A tryptophan on a loop is the most distinctive residue of this site on the target, an MmcQ/YjbR family DNA-binding protein from Actinocatenispora. The binder was an antibody Fv.

Target sequence: MAGATFEQVRGIALGLPGAEEVSTWGTETVFQVGGKMFAVAAPDEPHATVKSTPDEQASLVARDPDTYAVAPTTGRFGWVRVELARVDPAALRALLVAAWRAAAPRRLTTGYDTEPT

Starting Fv: VH: QVQLVESGGGVVRPGRSLRLSCAASGFTLSKYGMNWVRQAPGKGLEWVAYIGNKRRVEYYRDSVKGRFTISRDDSKNTLYLQMNSLRTEDTAVYYCARDDIERLPDGRRIAIIAVWGLGTTVTVSS VL: DIVMTQSPLSLSVTPGEPASISCRSSQSLDEDDFFHQLDWYLQKPGHSPQLLIYLTSYRASGVPDRFSGSGSGTEYTLKISRVEAEDVGVYYCMQSGPTTRTFGQGTKLEIK

Predicted starting complex, target first:
């Protein structure tokens, strides 16, 4: 059975150029780049909330409603709630990279797209 | 019961310093982020400063940056506000206030200012 | 910093009638590039402030369901469906941004 953990979310997010982990007002781990959030998670929570688009959110929820849901407070902006115990790790990585790309300054995304992996 | 009691207010001249204290009882201060909020006579509320509990992050309103320092002594269950270079516009009742963390149905956590002290009065005048 | 502007600054209400208080922010509080939070407080005469509503529409513990909040973008509203004598005081909106909090100037509610 596929699945992921908070530590995998954190590891993927912090591995992206310019990404940083912040906890504003002592709440939860926010992953941001250039001052813009792209993911939210906590070590004792079963899900993460990831920045996406309204179209991709709708597609994900339609294909796998047990894994993906509309985020309750940011869902109108296309954020997706991801059930970590169910998500395929490769799909999680792709979502986090796409979220970072949408939030990051162009200089970072240009460098990332041209860097050897 | 949960209580916050401020002290150290008084009358001072512009340019002087004053240190406020906030004694917490009924809870362990080290588990919470803490704020100072002020209210000038006949005016509205104005957030002043915040200090985190774990990472000790400090946030300040712009008008007090470099002049005020929020601090905490968790072993004494006490919050402080050191106010230097006081100005007449700093005249206010100063409230100590505790953040609580609320968990939303989607697992998201947010901070709210849930517990307020009684206030202590600071008057800055010539 | 974000400026929070409340209207009206004062209102007088007959008991049992509804009341509505608006709060406008100088910039959108629900932009998807960073997180902002809008809360409502009441300061009764002679008392410290108390939380009423958090994150636009969630009622704090012990707050009657005649209080409701709504809004998005730059416009937020607190409604009291049926004003009671105990509702007298000054109402404040407050936004929490990434590192600062900003109150509106307050709305005084009185009984006619």
């Amino acid at each position: 059975m596929a699945g992921a953990t908070f530590e995998q979310v954190r590891g993927i997010a912090l591995g992206l150029p310019g990404a940083e982990e912040v906890s504003t007002w002592g709440t939860e781990t926010v992953f941001q780049v250039g001052g813009k959030m792209f993911a939210v998670a906590a070590p004792d929570e079963p899900h993460a909330t990831v920045k996406s688009t309204p179209d991709e959110q709708a597609s994900l929820v339609a294909r796998d409603p047990d894994t993906y849901a509309v985020a309750p407070t940011t869902g109108r902006f296309g954020w997706v709630r991801v059930e970590l115990a169910r998500v395929d790790p490769a799909a999680l990585r792709a979502l986090l990279v796409a979220a970072w790309r949408a939030a990051a300054p162009r200089r970072l995304t240009t460098g990332y797209d041209t860097e050897p992996t | 019961q949960v209580q916050l009691v401020e002290s150290g207010g008084g009358v001072v001249r512009p340019g002087r310093s004053l240190r406020l204290s906030c004694a917490a009882s009924g809870f362990t201060l080290s588990k919470y982020g803490m704020n100072w909020v002020r209210q000038a006579p006949g005016k509205g509320l104005e957030w002043v400063a915040y200090i985190g509990n774990k990472r000790r992050v400090e946030y300040y309103r712009d008008s007090v940056k470099g002049r005020f320092t929020i601090s905490r002594d968790d072993s004494k269950n006490t919050l402080y506000l050191q106010m230097n270079s006081l100005r007449t516009e700093d005249t206010a009742v100063y409230y100590c206030a505790r953040d609580d963390i609320e968990r939303l149905p989607d697992g998201r956590r947010i901070a709210i200012i849930a517990v307020w002290g009684l206030g202590t009065t600071v008057t800055v005048s010539s | 910093d974000i400026v929070m502007t409340q209207s009206p600054l004062s209102l007088s209400v007959t008991p049992g009638e509804p009341a509505s208080i608006s709060c406008r922010s100088s910039q959108s509080l629900d932009e998807d590039d960073f997180f902002h939070q809008l809360d409502w407080y009441l300061q009764k005469p002679g008392h410290s402030p108390q939380l009423l509503i958090y994150l636009t529409s969630y009622r704090a513990s012990g707050v009657p369901d005649r209080f409701s909040g709504s809004g998005s973008g730059t416009e937020y509203t607190l409604k009291i469906s049926r004003v009671e004598a105990e509702d007298v005081g000054v109402y404040y909106c407050m936004q929490s941004g990434p590192t600062t909090r900003t109150f509106g100037q307050g709305t005084k509610l009185e009984i006619k």

Nothing here was measured: the structures and their effects on binding are a prediction model's presumably sensible guesses. Numbering runs sequentially along each chain.

In the starting model, that tryptophan, target W25, lay among heavy-chain W47, Y50, Y59 and A111 and light-chain G97 and R101. Arginines in CDR-H3 paired with target D44 and E45, and aspartates in CDR-L1 with target K51 and R76.

## Round 1: CDR-H2 and CDR-L3

Together, heavy-chain Y50I/light-chain R101M were expected to hurt badly. Both original side chains had rested against target W25, and the tyrosine had also hydrogen-bonded to its backbone. The variant could not be placed reliably, and neither swap could be blamed alone.

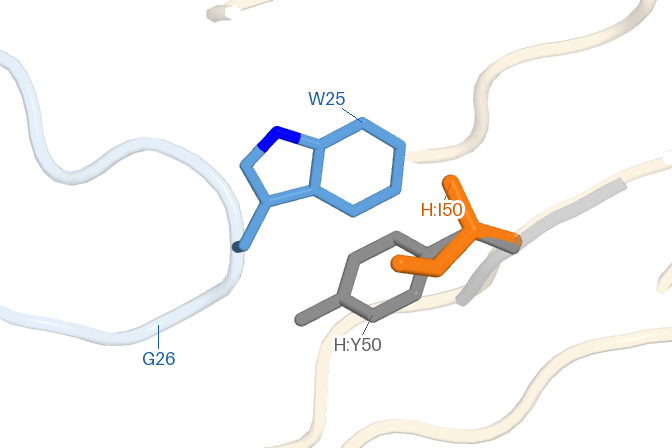
Heavy-chain Y50I near target W25 and G26, overlaid on the earlier pose, with the old side chain gray, the new one orange and target residues blue. Each close-up shows one of several predicted models, with close polar atoms joined by dashes; the description keeps to bonds found in a majority of the models.

## Round 2: CDR-L1

Light-chain D33Y was expected to help, and it became the running best. The tyrosine kept the aspartate's contact with target K36 and its backbone hydrogen bond with M37, while reaching K51, A102 and A103 and bonding to the A102 backbone. A broad ring with a polar tip probably suited this patch of lysines and alanines. Elsewhere, heavy-chain R55 gained a salt bridge to target E21.

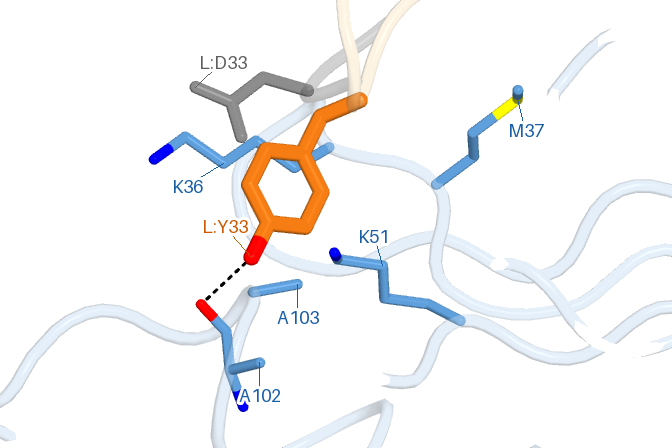
Light-chain D33Y among target K36, M37, K51, A102 and A103.

## Round 3: CDR-H3

The swap heavy-chain I110N was expected to hurt. Either residue only grazed target T27, so direct contacts did not explain the result. The cost may have been indirect, since heavy-chain D106 and R109, in the same loop, lost hydrogen bonds to target R81 and T27.

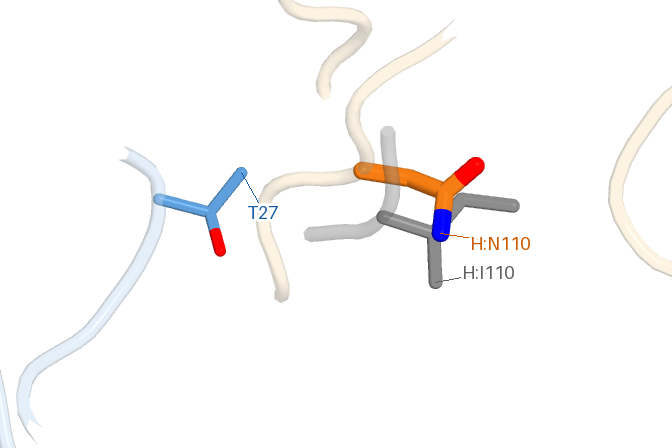
Heavy-chain I110N beside target T27.

## Round 4: CDR-L1

Little change was expected from light-chain D30F, which was not kept. The aspartate's salt bridge to target R76 gave way to glancing contact with R76 and F77. New packing of light-chain F35 against target T74, F77 and W79 may have offset the loss.

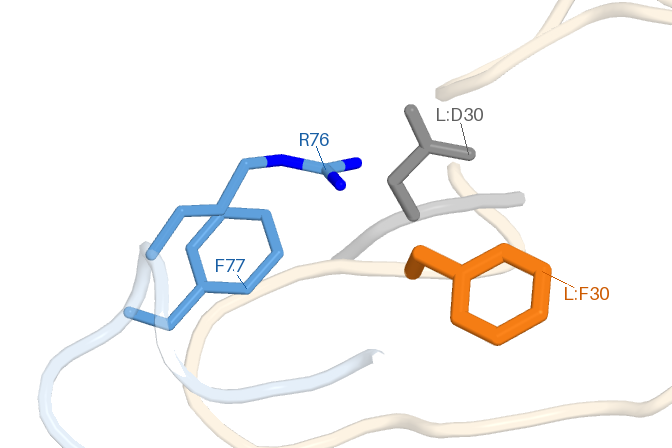
Light-chain D30F beside target R76 and F77.

## Round 5: CDR-H2 and CDR-L3

Heavy-chain Y50F/light-chain R101Q was expected to hurt severely. Both original residues had contacted target W25, with the tyrosine hydrogen-bonded to the G26 backbone, but the variant had no dependable pose. Keeping the aromatic ring was not enough; the missing hydroxyl, the missing arginine or both could have mattered.

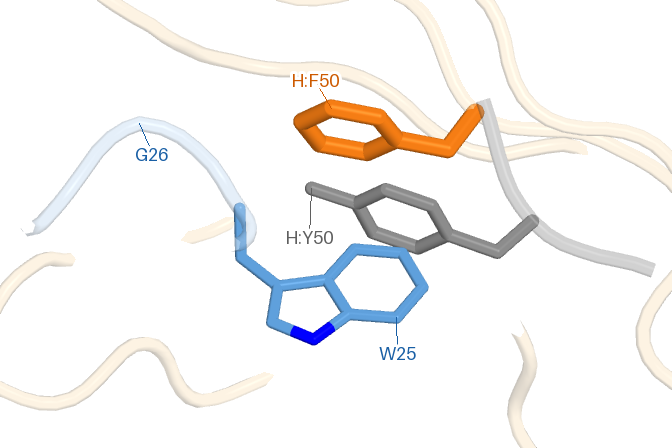
Heavy-chain Y50F near target W25 and G26.

## Round 6: CDR-H2

Heavy-chain V57Y was expected neither to help nor to hurt, and the running best stood. Tyrosine settled against target S23, which valine had hardly reached. Two light-chain aromatics also gained packing, but light-chain D32 lost its bonds to target K51 and W79, perhaps cancelling the benefit.

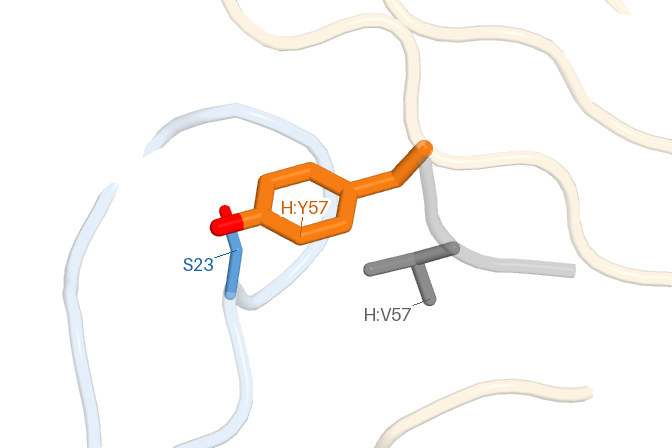
Heavy-chain V57Y beside target S23.

## Round 7: CDR-H2

With heavy-chain R55Q, predicted binding stayed about level, and arginine was retained. A salt bridge to target E21 was exchanged for a hydrogen bond to S23, suggesting that a neutral polar group could stand in for the charge.

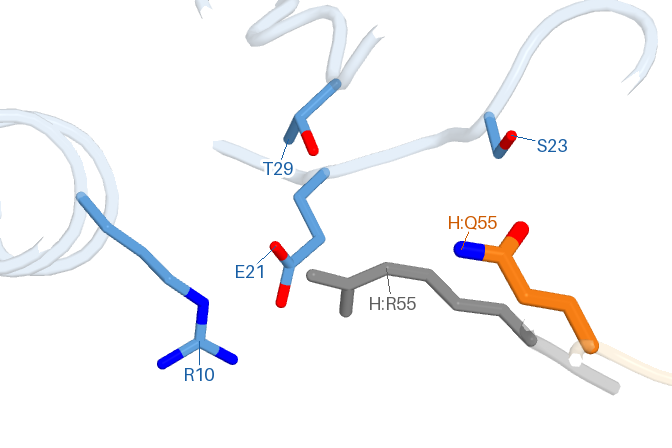
Heavy-chain R55Q with target R10, E21, S23 and T29.

## Round 8: CDR-L3

Light-chain P98L was expected to help and was carried forward. Proline had only brushed target T24 and W25, whereas leucine packed against V30 on a strand. That hydrophobic pairing apparently outweighed the loss of backbone hydrogen bonds elsewhere, involving target M37, W79 and R81.

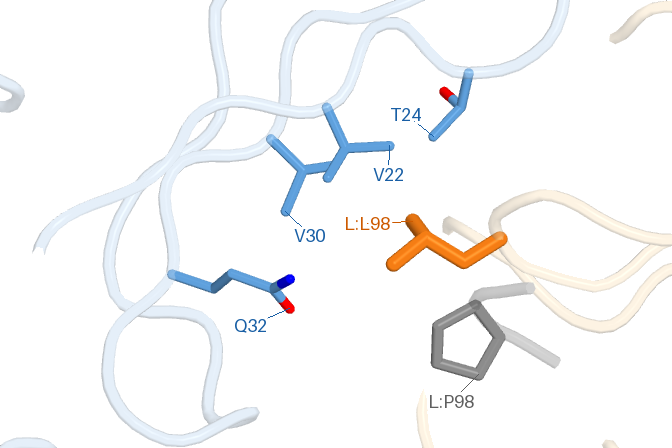
Light-chain P98L among target V22, T24, V30 and Q32.

## Round 9: CDR-H2 and CDR-L3

The pair heavy-chain Y50R/light-chain S96R was expected to hurt greatly. The heavy-chain arginine lost the tyrosine's packing on target W25 and its bond to G26. The light-chain arginine pressed against W25, which serine had scarcely met, while heavy-chain W47 lost contact with it. The swaps seemingly disrupted the tryptophan's pocket, though their shares could not be separated.

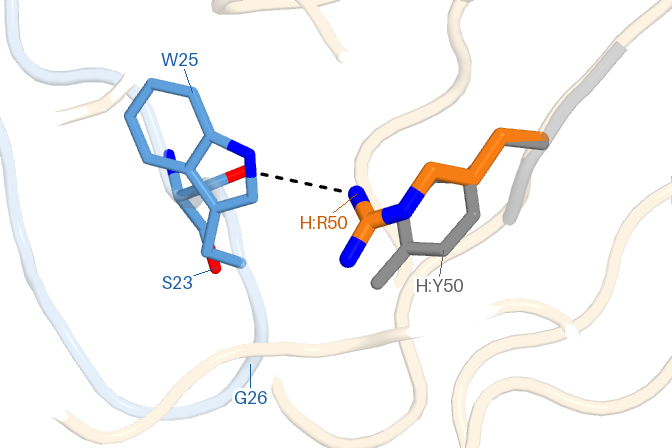
Heavy-chain Y50R near target S23, W25 and G26, with the old binder overlaid on the new pose.

## Round 10: CDR-H2

No real difference was expected from heavy-chain V57T, so valine stayed. By now valine lay against target S23, and threonine loosened that contact. Taken with round 6, this suggested a tolerant position.

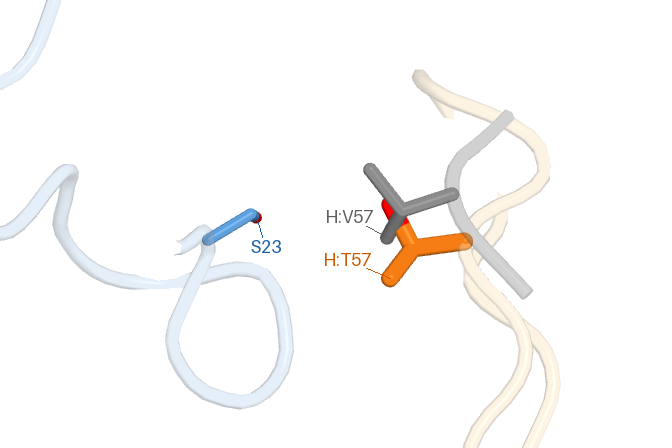
Heavy-chain V57T beside target S23.

## Round 11: CDR-H3 and CDR-L3

Heavy-chain R109T/light-chain L98A was expected to hurt a great deal. Threonine gave up the arginine's salt bridges to target D44 and E45 and its hydrogen bond to the T27 backbone. Alanine no longer reached target V30. Either shortening could have been costly, and this round did not separate them.

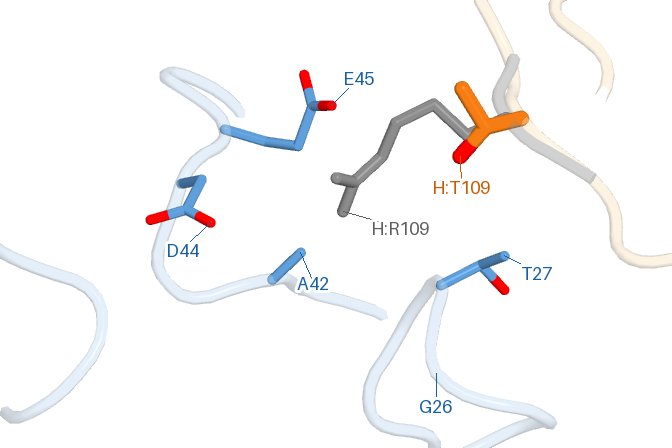
Heavy-chain R109T with target G26, T27, A42, D44 and E45.

## Round 12: CDR-L1

Light-chain F34M left expected binding much the same and was not adopted. Phenylalanine had only skimmed target T74, while methionine packed against V30 and M37. The contacts did not explain why this brought no gain.

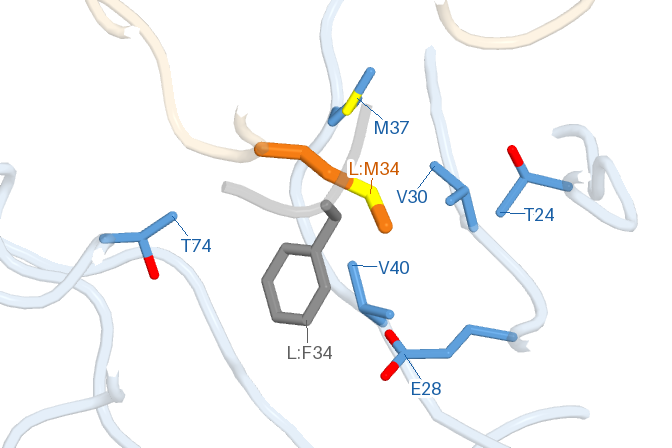
Light-chain F34M near target V30, M37 and T74, with the old binder overlaid on the new pose.

## Round 13: CDR-H3

Heavy-chain A111T was expected to be roughly neutral, leaving the running best unchanged. Threonine preserved the packing on target W25 and added a hydrogen bond to its backbone, while heavy-chain K54 paired with target D44. The cost of stripping water from these polar groups may have balanced the new bonds.

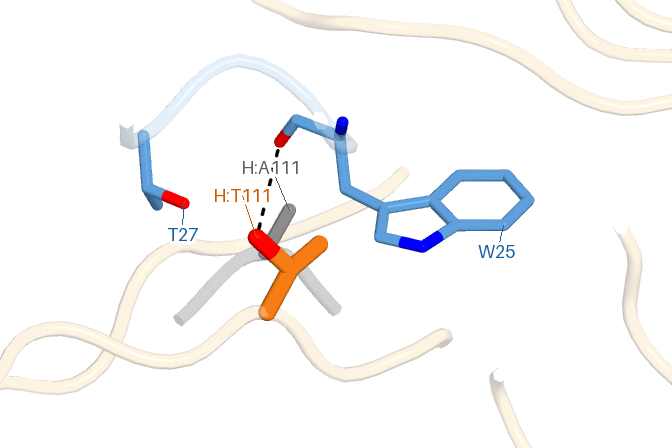
Heavy-chain A111T beside target W25 and T27.

## Round 14: CDR-L3

On its own, light-chain L98N was expected to hurt. Asparagine lost the packing on target V30 and, like the original proline, made only faint contact with T24 and W25. Backbone hydrogen bonds to target M37 and W79 returned without making up the difference, which supported a preference for a sizeable hydrophobic side chain here.

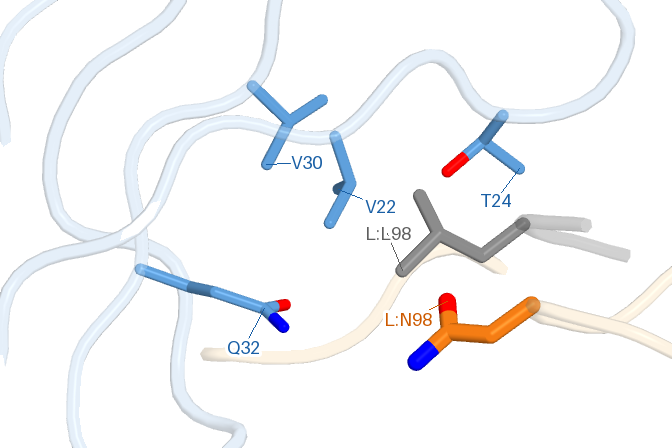
Light-chain L98N among target V22, T24, V30 and Q32.

## Round 15: CDR-H3 and CDR-L1

Combined, heavy-chain D99S/light-chain D32E were expected to help, and both joined the running best. The light-chain aspartate had lain against target M37. Glutamate, one carbon longer, formed a salt bridge with target K51, packed against K51 and F77, and made a backbone hydrogen bond to W79. The heavy-chain position went from grazing target W25 to no consistent contact. Glutamate's reach offered a plausible explanation, but so did removing a charge near the tryptophan, and neither swap was tried alone.

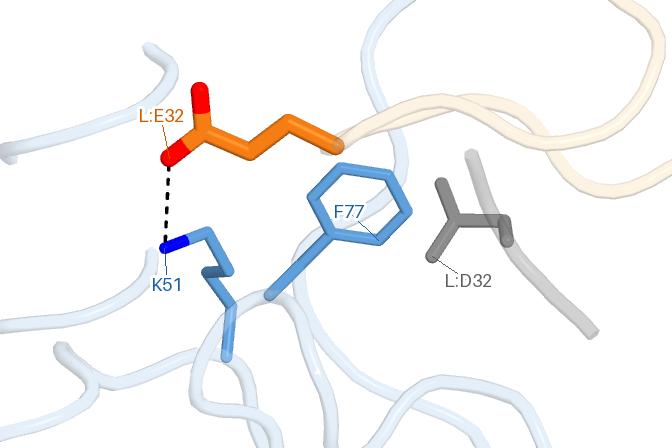
Light-chain D32E near target K51 and F77, with the old binder overlaid on the new pose.

## Round 16: CDR-L3

Light-chain G97Y was expected to hurt sharply. Glycine's backbone hydrogen bond to target W25 disappeared, and tyrosine hardly met M37. Light-chain S96 picked up a bond to target W25, but other contacts with S23, K51 and P72 were lost. The loop probably needed glycine's small size or backbone freedom.

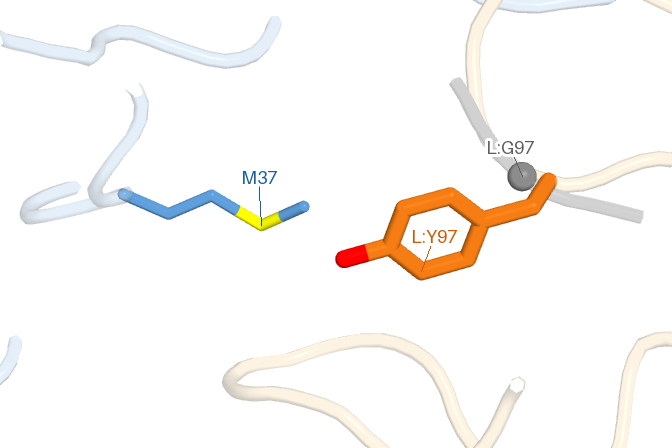
Light-chain G97Y beside target M37.

## The resulting design

The best design came from round 15 and carried heavy-chain D99S and light-chain D32E/D33Y/P98L. Together these swaps were expected to help greatly relative to the start, and the interface was predicted with confidence.

Final Fv: VH: QVQLVESGGGVVRPGRSLRLSCAASGFTLSKYGMNWVRQAPGKGLEWVAYIGNKRRVEYYRDSVKGRFTISRDDSKNTLYLQMNSLRTEDTAVYYCARSDIERLPDGRRIAIIAVWGLGTTVTVSS VL: DIVMTQSPLSLSVTPGEPASISCRSSQSLDEEYFFHQLDWYLQKPGHSPQLLIYLTSYRASGVPDRFSGSGSGTEYTLKISRVEAEDVGVYYCMQSGLTTRTFGQGTKLEIK

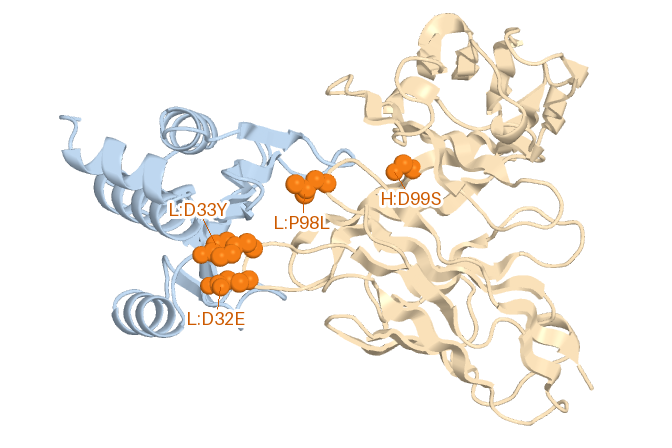
The whole final complex, with the target pale blue, the binder pale orange and side chains that differ from the start as orange spheres.

The predictions favored keeping target W25 enclosed by aromatic heavy-chain W47, Y50 and Y59, a small residue at heavy-chain 111, and light-chain G97 and R101. Around that core, they favored a hydrophobic leucine at light-chain 98 for target V30, and a tyrosine at light-chain 33 reaching target K36, K51, A102 and A103. The favored design also matched charges, setting heavy-chain R103 and R109 against the acidic target loop at D44 and E45, and light-chain D30 and E32 against target R76 and K51.

Heavy-chain 55 and 57 and light-chain 30 and 34 tolerated the swaps tried, and extra contacts alone did not ensure a predicted gain. The models argued against bulk at light-chain 97, asparagine at light-chain 98 or heavy-chain 110, and shortening heavy-chain R109 and light-chain L98 together. They also disfavored every variant lacking heavy-chain Y50, although each of those carried a second swap.